# Swapping side chains on a minibinder for RimM

The starting design was a helical minibinder of 92 residues, modelled against the PRC barrel domain of ribosome maturation factor RimM from Bartonella henselae.

Target sequence: EDEFYQVDLIGLRVQDCTGRILGEVSGLFNFGAGDLLEMRLNTGKTVLIPFSKAAVLEVCIASGFLVVDPVAAG

Starting binder: SYFQKKGLKVVKDLIDDDDKKAIKAIEEAIDEIIDYVEKNDAKDDKDALNGALMLSLQADNFNDIEAKKKQETLKKLFGKKFEEGMEIIKNQ

Predicted starting complex, target first:
């Protein structure tokens, strides 16, 4: 089961497949078509991605990070 | 989730900090949503709403005048669903 609580996700480090730190998780939303993960990037920009297996490859709550791949989602 | 994928492709441009490319892609993707919803009377399409919210939040990184005008059109098309979604995201 892939159910995650918002309190467990907010603050996780966001990294890409190479381990580069991109930012941190700042929110989780659902407006009727699945979960959207909000990230605050290190540049100060805020973005939303689908919280799907295509866009979010790994969630490691115990280690404090998750892995995204926005290029492969296309 | 066609429109969610459009929103996701813009994220790479934002990660790469390529503002010019990101702004252009956001504006084009919002236009595509508007056209789809108007042509199909698709104000209840949840994927289109998610895409509209994703792209509008991402546009707000830039204070882009054209995207703000398009957001007013999204507000007219989706109504309270769009307004409430944006408020929830921004008041976090």
């Amino acid at each position: 089961e892939d159910e995650f609580y918002q309190v467990d996700l907010i603050g996780l480090r966001v990294q890409d497949c190479t381990g580069r730190i991109l930012g941190e998780v700042s929110g989780l939303f659902n407006f009727g078509a699945g979960d959207l993960l909000e990230m605050r990037l290190n540049t100060g920009k805020t973005v939303l991605i689908p919280f799907s297996k295509a866009a979010v490859l790994e969630v490691c709550i115990a280690s404090g990070f998750l892995v995204v791949d926005p290029v492969a989602a296309g | 989730s066609y429109f969610q994928k459009k929103g996701l492709k813009v994220v790479k441009d934002l990660i790469d900090d390529d503002d010019k490319k990101a702004i252009k892609a956001i504006e084009e993707a919002i236009d595509e949503i508007i056209d789809y919803v108007e042509k199909n009377d698709a104000k209840d399409d949840k994927d289109a709403l998610n895409g509209a919210l994703m792209l509008s939040l991402q546009a707000d990184n830039f204070n882009d005048i054209e995207a703000k005008k398009k957001q007013e059109t999204l507000k007219k098309l989706f109504g309270k669903k769009f307004e409430e979604g944006m408020e929830i995201i921004k008041n976090q």

The binder's first helix laid Leu8, Val11 and Ile15 along a hydrophobic patch that included the target's Leu22, Val47, Ile49 and Pro70. Its third helix crossed the target's Leu36 and Leu48, with binder residues Gln58 and Asn61 hydrogen bonding to the target backbone. The binder's Asp17 and Asp19 formed salt bridges with the target's Lys45, while its Ile88 and Ile89 covered the target's Phe29 and Phe31.

All structures and outcomes here were computed, and nothing was measured in a laboratory. At each step, a script made swaps in the best binder so far, called the template, and the result was compared with that template.

## 1. L57K and I65K

Swapping in L57K and I65K left predicted binding essentially unchanged. The binder's Leu57 had touched the target's Thr46 and Leu48. Lysine kept the Leu48 contact, hydrogen bonded to Thr46 and formed a salt bridge with the target's Glu38. Binder position 65 had no lasting target contact in either form. The new bonds brought no net gain, and neither swap was kept.

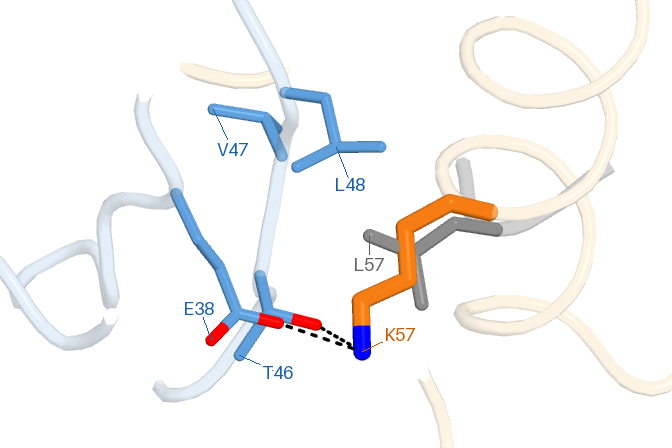
L57K beside the target's Glu38, Thr46, Val47 and Leu48, with the old side chain gray, the new one orange and target residues blue. Here and below, any dashes link polar atoms that lie close in one sampled model; the text counts only contacts that most of the models share.

## 2. L53I and M54I

With L53I and M54I, the modelled interaction got weaker. Binder position 53 still met the target's Phe31, but position 54 lost the target's Pro50, keeping Leu36 and Leu48. The binder's first helix also shed contacts. Short, branched isoleucine may have lacked methionine's reach, though the paired swaps could not be separated.

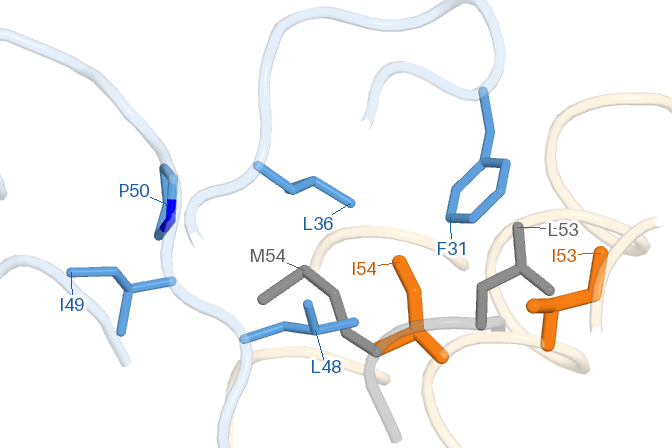
M54I and L53I with the target's Phe31, Leu36, Leu48, Ile49 and Pro50.

## 3. V11I and D17E

The predicted effect of V11I with D17E was negative. Despite being larger, the binder's Ile11 lost valine's contact with the target's Pro70. Its Glu17 touched the target's Thr43 but gave up the salt bridge to Lys45. Even chemically conservative swaps could rearrange contacts, and both were dropped.

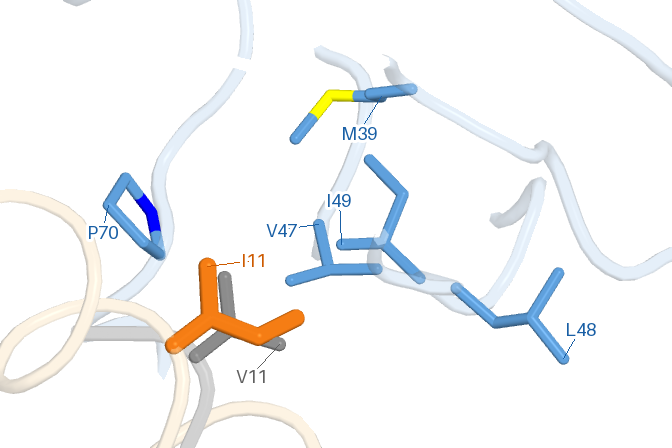
V11I among the target's Met39, Val47, Leu48, Ile49 and Pro70.

## 4. M54L and I89Q

M54L and I89Q together weakened predicted binding. The binder's Met54 had spanned the target's Leu36, Leu48 and Pro50, whereas leucine reached only Leu48. At binder position 89, polar glutamine held the target's Phe29 but lost Phe31. Reduced hydrophobic coverage at either site could have been responsible.

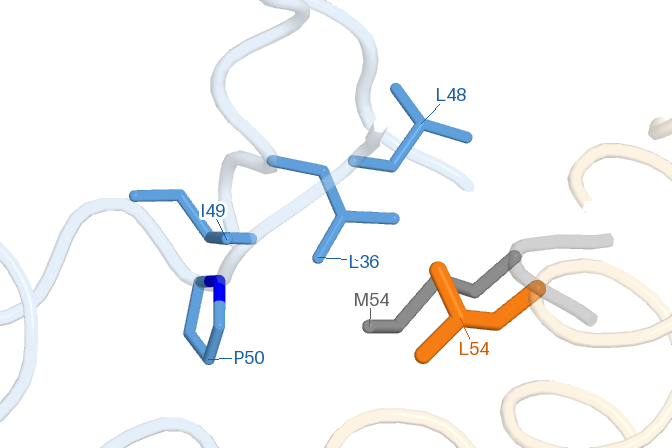
M54L near the target's Leu36, Leu48, Ile49 and Pro50.

## 5. L8I and Q92W

Next came L8I and Q92W, which made the modelled interaction weaker. Unlike leucine, the binder's Ile8 missed the target's Ile49 and Ala55. Its Trp92 extended beyond the target's Phe29 to Gln6, Ile10 and Gly27, and hydrogen bonded to the Ser26 backbone. That wider footprint at the edge may have been worth less than the packing lost at position 8.

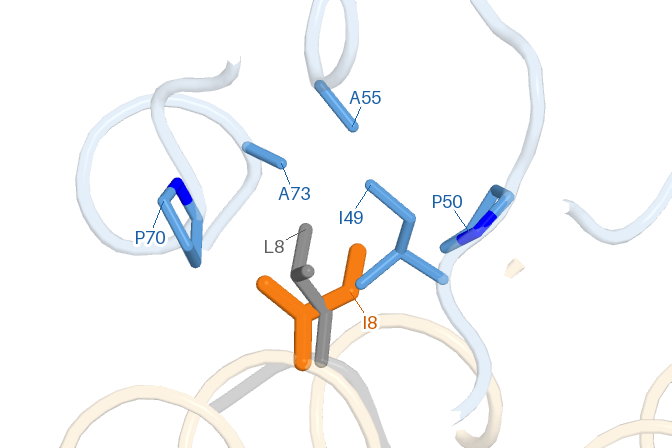
L8I against the target's Ile49, Pro50, Ala55, Pro70 and Ala73.

## 6. K46E

K46E alone made no real difference to predicted binding. Lysine and glutamate at this binder position both rested against the target's Gly32 and Ala33. Those loop residues carry no charge, which probably explains why reversing the binder's charge mattered so little. The starting design remained the template.

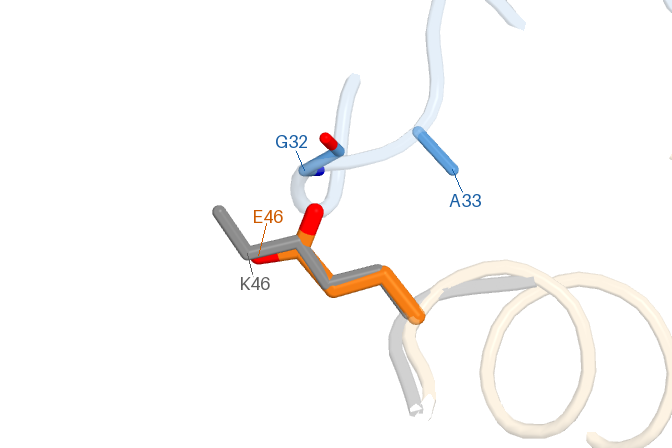
K46E next to the target's Gly32 and Ala33.

## 7. L8E and I15F

Predicted binding became much weaker with L8E and I15F. The binder's Glu8 retained only the target's Pro50, losing Ile49, Ala55, Pro70 and Ala73. Its Phe15 traded the target's Pro70 for Met39 and Val68. Burying a carboxylate among nonpolar groups is costly, so L8E was the likelier cause, although it was not tested alone.

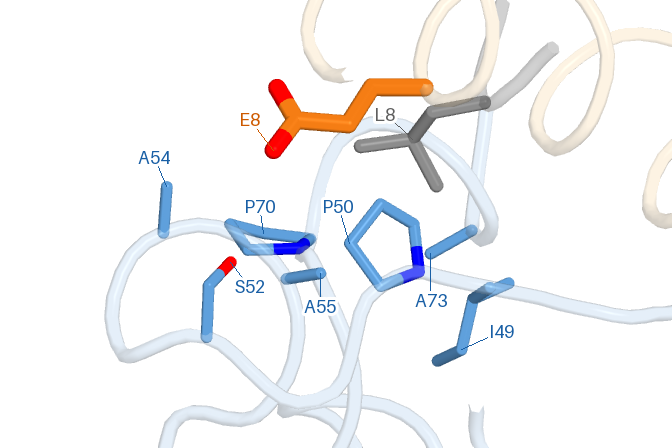
L8E with the target's Ile49, Pro50, Ser52, Ala54, Ala55, Pro70 and Ala73.

## 8. L8M and I89T

Pairing L8M with I89T had a negative predicted effect. Methionine preserved all of leucine's target contacts at binder position 8. The binder's Thr89, however, lost the target's Phe31, as did its neighbor Ile88. This suggested that the smaller, more polar threonine covered the aromatic patch poorly.

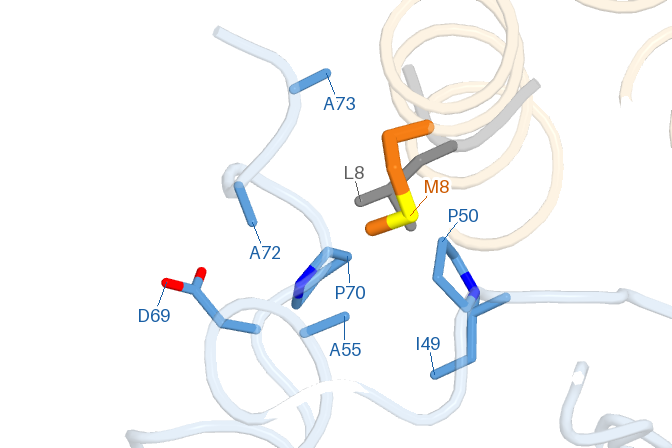
L8M surrounded by the target's Ile49, Pro50, Ala55, Asp69, Pro70, Ala72 and Ala73.

## 9. L57K and A67L

When L57K was combined with A67L, the modelled interaction got stronger. The binder's Lys57 again paired with the target's Glu38 and hydrogen bonded to Thr46, this time lying along Thr46, Val47 and Leu48. Lysine suits such a border because its hydrocarbon stem can cover nonpolar surface while its tip meets an acid. The binder's Asn50 also gained a hydrogen bond to the target's Ala33 backbone, as it had in step 1.

Binder position 67 stayed clear of the target, though leucine there might have steadied the fold. Since L57K had been neutral alongside I65K, the gain could be assigned only to the pair. Both swaps entered the template.

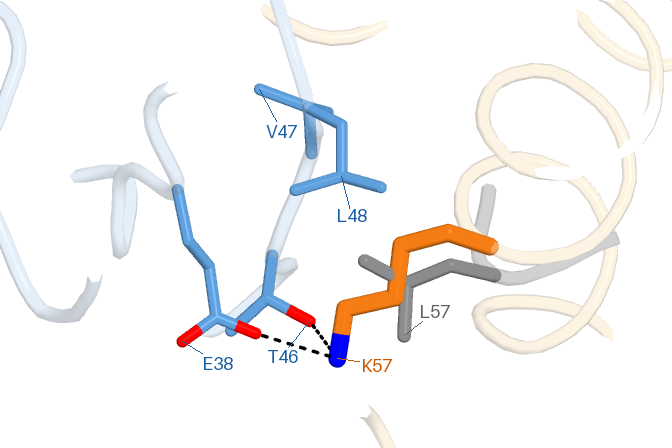
L57K alongside the target's Glu38, Thr46, Val47 and Leu48.

## 10. K5Q and Q58E

K5Q with Q58E had a strongly negative predicted effect. Binder position 5 touched the target's Ala73 before and after. The binder's Glu58 stayed against the target's Val47 but lost the hydrogen bond to the Leu48 backbone. Glutamine's amide can donate a hydrogen bond and a charged glutamate cannot, which offered a plausible explanation.

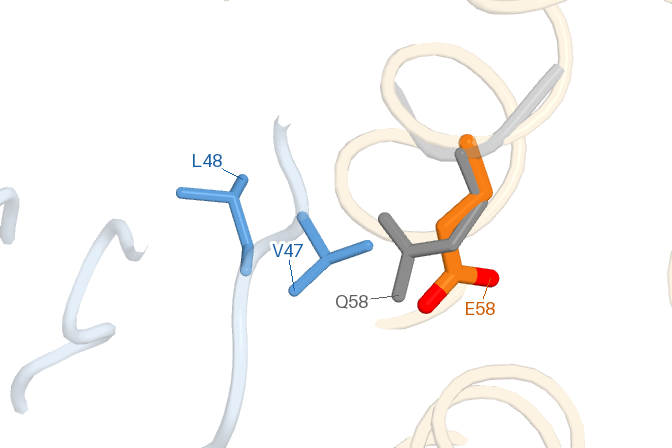
Q58E beside the target's Val47 and Leu48.

## 11. D17Y and K46I

Introducing D17Y and K46I weakened the modelled interaction. The binder's Tyr17 kept aspartate's contact with the target's Thr43 but lost the Lys45 salt bridge. Its Ile46 touched the target's Ala33 as well as Gly32, while its Asn50 lost the bond to Ala33. Which change mattered remained unclear.

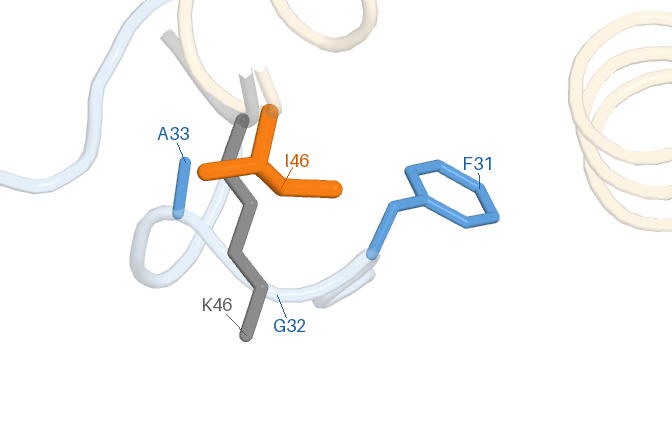
K46I near the target's Phe31, Gly32 and Ala33.

## 12. F62W

The single swap F62W left predicted binding far weaker. Both rings at this binder position leaned on the target's Lys45. With tryptophan, however, the binder's Lys57 lost packing against the target's Glu38 and Thr46, and its Asn50 lost the Ala33 hydrogen bond. The bulkier ring may have shifted the adjoining third helix.

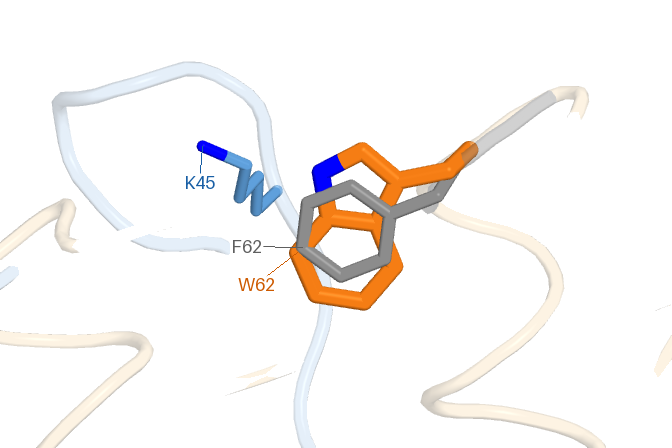
F62W against the target's Lys45.

## 13. N61D and I89A

N61D plus I89A made the modelled interaction much weaker. The binder's Asp61 kept asparagine's contact with the target's Lys45 and the hydrogen bond to the Thr46 backbone. Its Ala89 lost the target's Phe29. Farther away, the binder's Met54 let go of the target's Ile49 and Pro50, and the Asn50 bond disappeared. Either the added charge or the shortened side chain could have unsettled the interface.

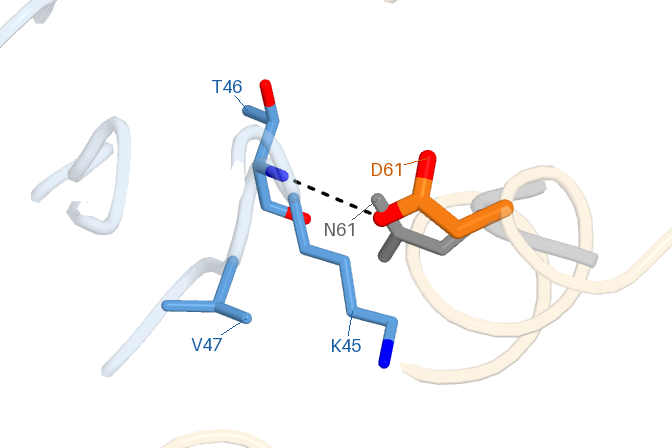
N61D with the target's Lys45, Thr46 and Val47.

## 14. K46Y

With K46Y, predicted binding stayed about level. Tyrosine touched the target's Gly32, just as the binder's lysine had. Together with step 6, this suggested a tolerant position with little for a ring or a charge to engage. The swap was not adopted.

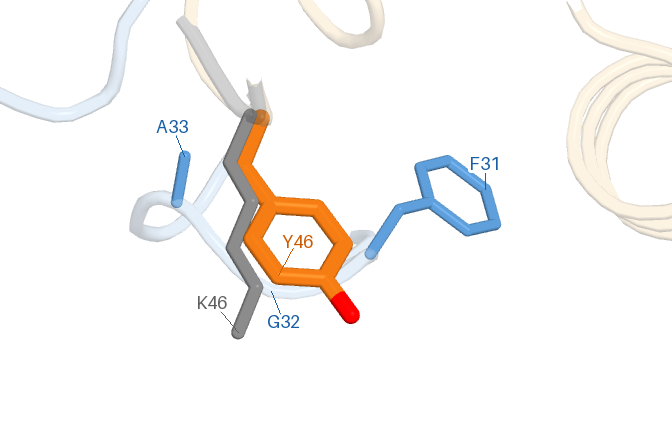
K46Y beside the target's Phe31, Gly32 and Ala33.

## 15. D17L and I89L

For D17L and I89L, the predicted effect was negative. The binder's Leu17 touched the target's Thr43 without bridging to Lys45. Its Leu89 kept both target phenylalanines and added Leu48. Meanwhile, the binder's Lys57 lost its packing with the target's Glu38 and its hydrogen bond to Thr46, and the Asn50 bond went too. These indirect losses may have outweighed the added contact.

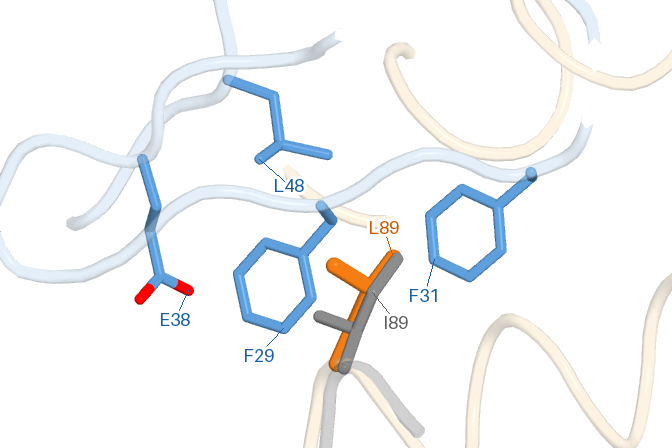
I89L among the target's Phe29, Phe31, Glu38 and Leu48.

## 16. L8Y

L8Y on its own strengthened predicted binding. The binder's Tyr8 kept leucine's contacts with the target's Ile49, Pro50, Ala55 and Pro70, and also reached Asp69, hydrogen bonding to its backbone. The site appeared to suit a ring that covered the nonpolar surface while carrying a hydroxyl to a polar rim. Tyr8 joined the template.

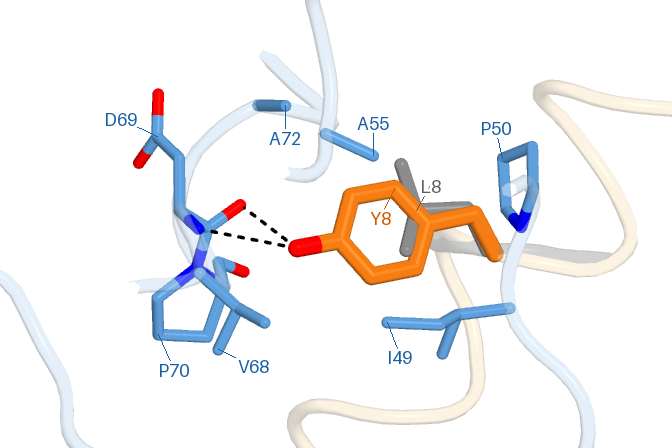
L8Y amid the target's Ile49, Pro50, Ala55, Val68, Asp69, Pro70 and Ala72.

## 17. K9F and I15F

The modelled interaction got weaker with K9F and I15F. The binder's Phe9 added the target's Val71 and Gly74 to an existing contact with Ala73. Its Phe15 met the target's Leu22, Leu41 and Pro70, as isoleucine had. The contacts did not explain the decline, and the template stood.

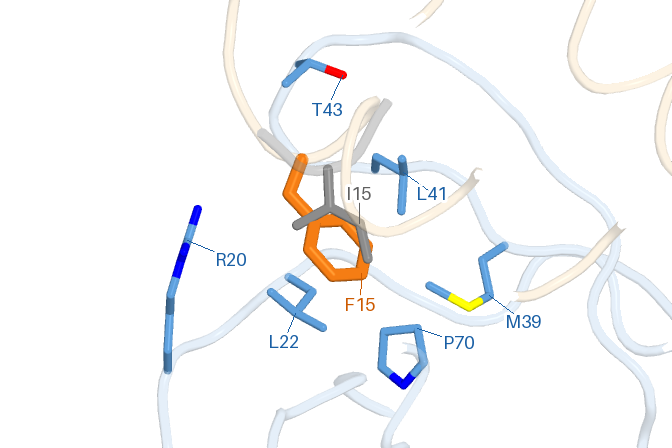
I15F with the target's Arg20, Leu22, Met39, Leu41, Thr43 and Pro70.

## 18. Y8I and K46Q

Making Y8I and K46Q gave weaker predicted binding. The binder's Ile8 picked up the target's Ala73 but lost Ile49, Ala55 and Asp69, including the hydrogen bond. Binder position 46 only grazed the target either way. Given its earlier tolerance, the loss of tyrosine was the probable cause.

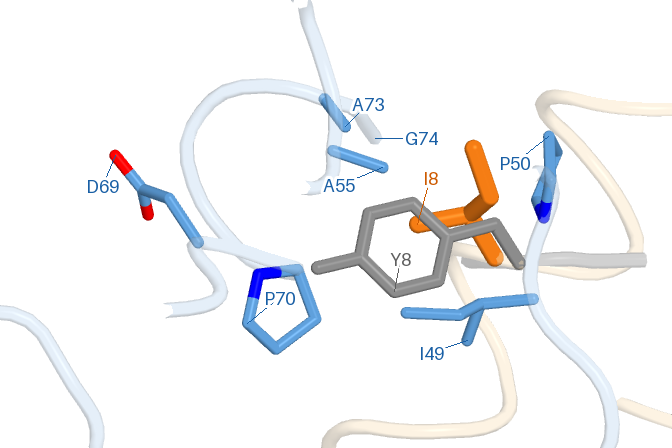
Y8I near the target's Ile49, Pro50, Ala55, Asp69, Pro70, Ala73 and Gly74.

## 19. D17G and L49F

D17G and L49F together had a positive predicted effect. The binder's Gly17 gave up the target's Thr43 and the Lys45 salt bridge. Its Phe49 brushed the target's Phe31 and Ala33, where leucine had made no lasting contact. The binder's Asn50 gained a hydrogen bond to the target's Gly34 backbone and its Tyr8 reached Ala73, although the first helix lost some other contacts.

Glycine may have relaxed the binder's loop, or phenylalanine may have helped seat the third helix. The Asp17 salt bridge was evidently dispensable here, so its loss need not have explained steps 3, 11 and 15. Both swaps were kept.

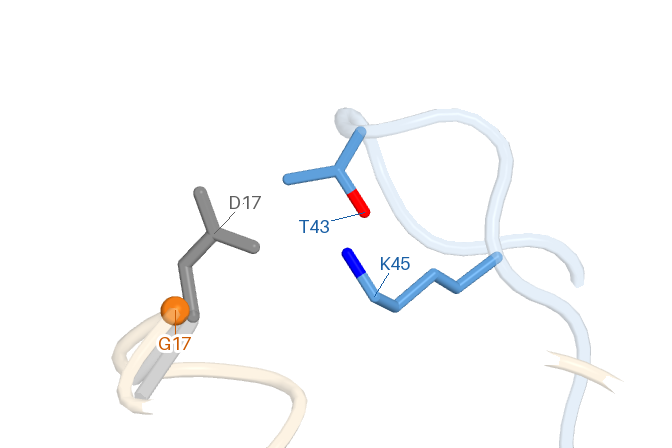
D17G beside the target's Thr43 and Lys45.

## The final design

The best design came from step 19 and carried L8Y, D17G, L49F, L57K and A67L. Its predicted binding was far stronger than that of the starting design, and its interface was modelled with confidence.

Final binder: SYFQKKGYKVVKDLIDGDDKKAIKAIEEAIDEIIDYVEKNDAKDDKDAFNGALMLSKQADNFNDIELKKKQETLKKLFGKKFEEGMEIIKNQ

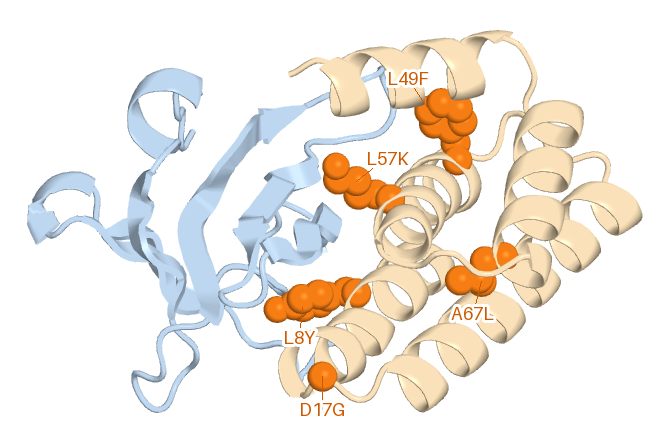
The final complex, with the target pale blue, the binder pale orange and side chains that differ from the start shown as orange spheres.

## What this target wants from a binder

The predictions favored a hydrophobic core with well-placed polar groups. Tyrosine did best at binder position 8, covering the target's Ile49 and Pro50 and, in the final model, hydrogen bonding to the backbone of Ala55 and Asp69. Aliphatic Val11 and Ile15 completed that side of the binder. Its flexible Met54 spanned the target's Leu36 through to Pro50, while Leu53, Ile88 and Ile89 covered the target's aromatic patch of Phe29 and Phe31.

Among polar binder residues, the favored design used the amides Asn50, Gln58 and Asn61 to engage the target backbone. The binder's Lys57 paired with the target's Glu38, and its Asp19 with Lys45. Leu67, Gly17 and Phe49 helped only as members of tested pairs, and binder position 46 tolerated varied chemistry.

The clearest thing to avoid was tryptophan at binder position 62. Less certainly, because they came with other swaps, the predictions also disfavored acids at binder positions 8, 58 and 61, isoleucine at 8, phenylalanine at 15, branched replacements for Met54, and small or polar residues at 89.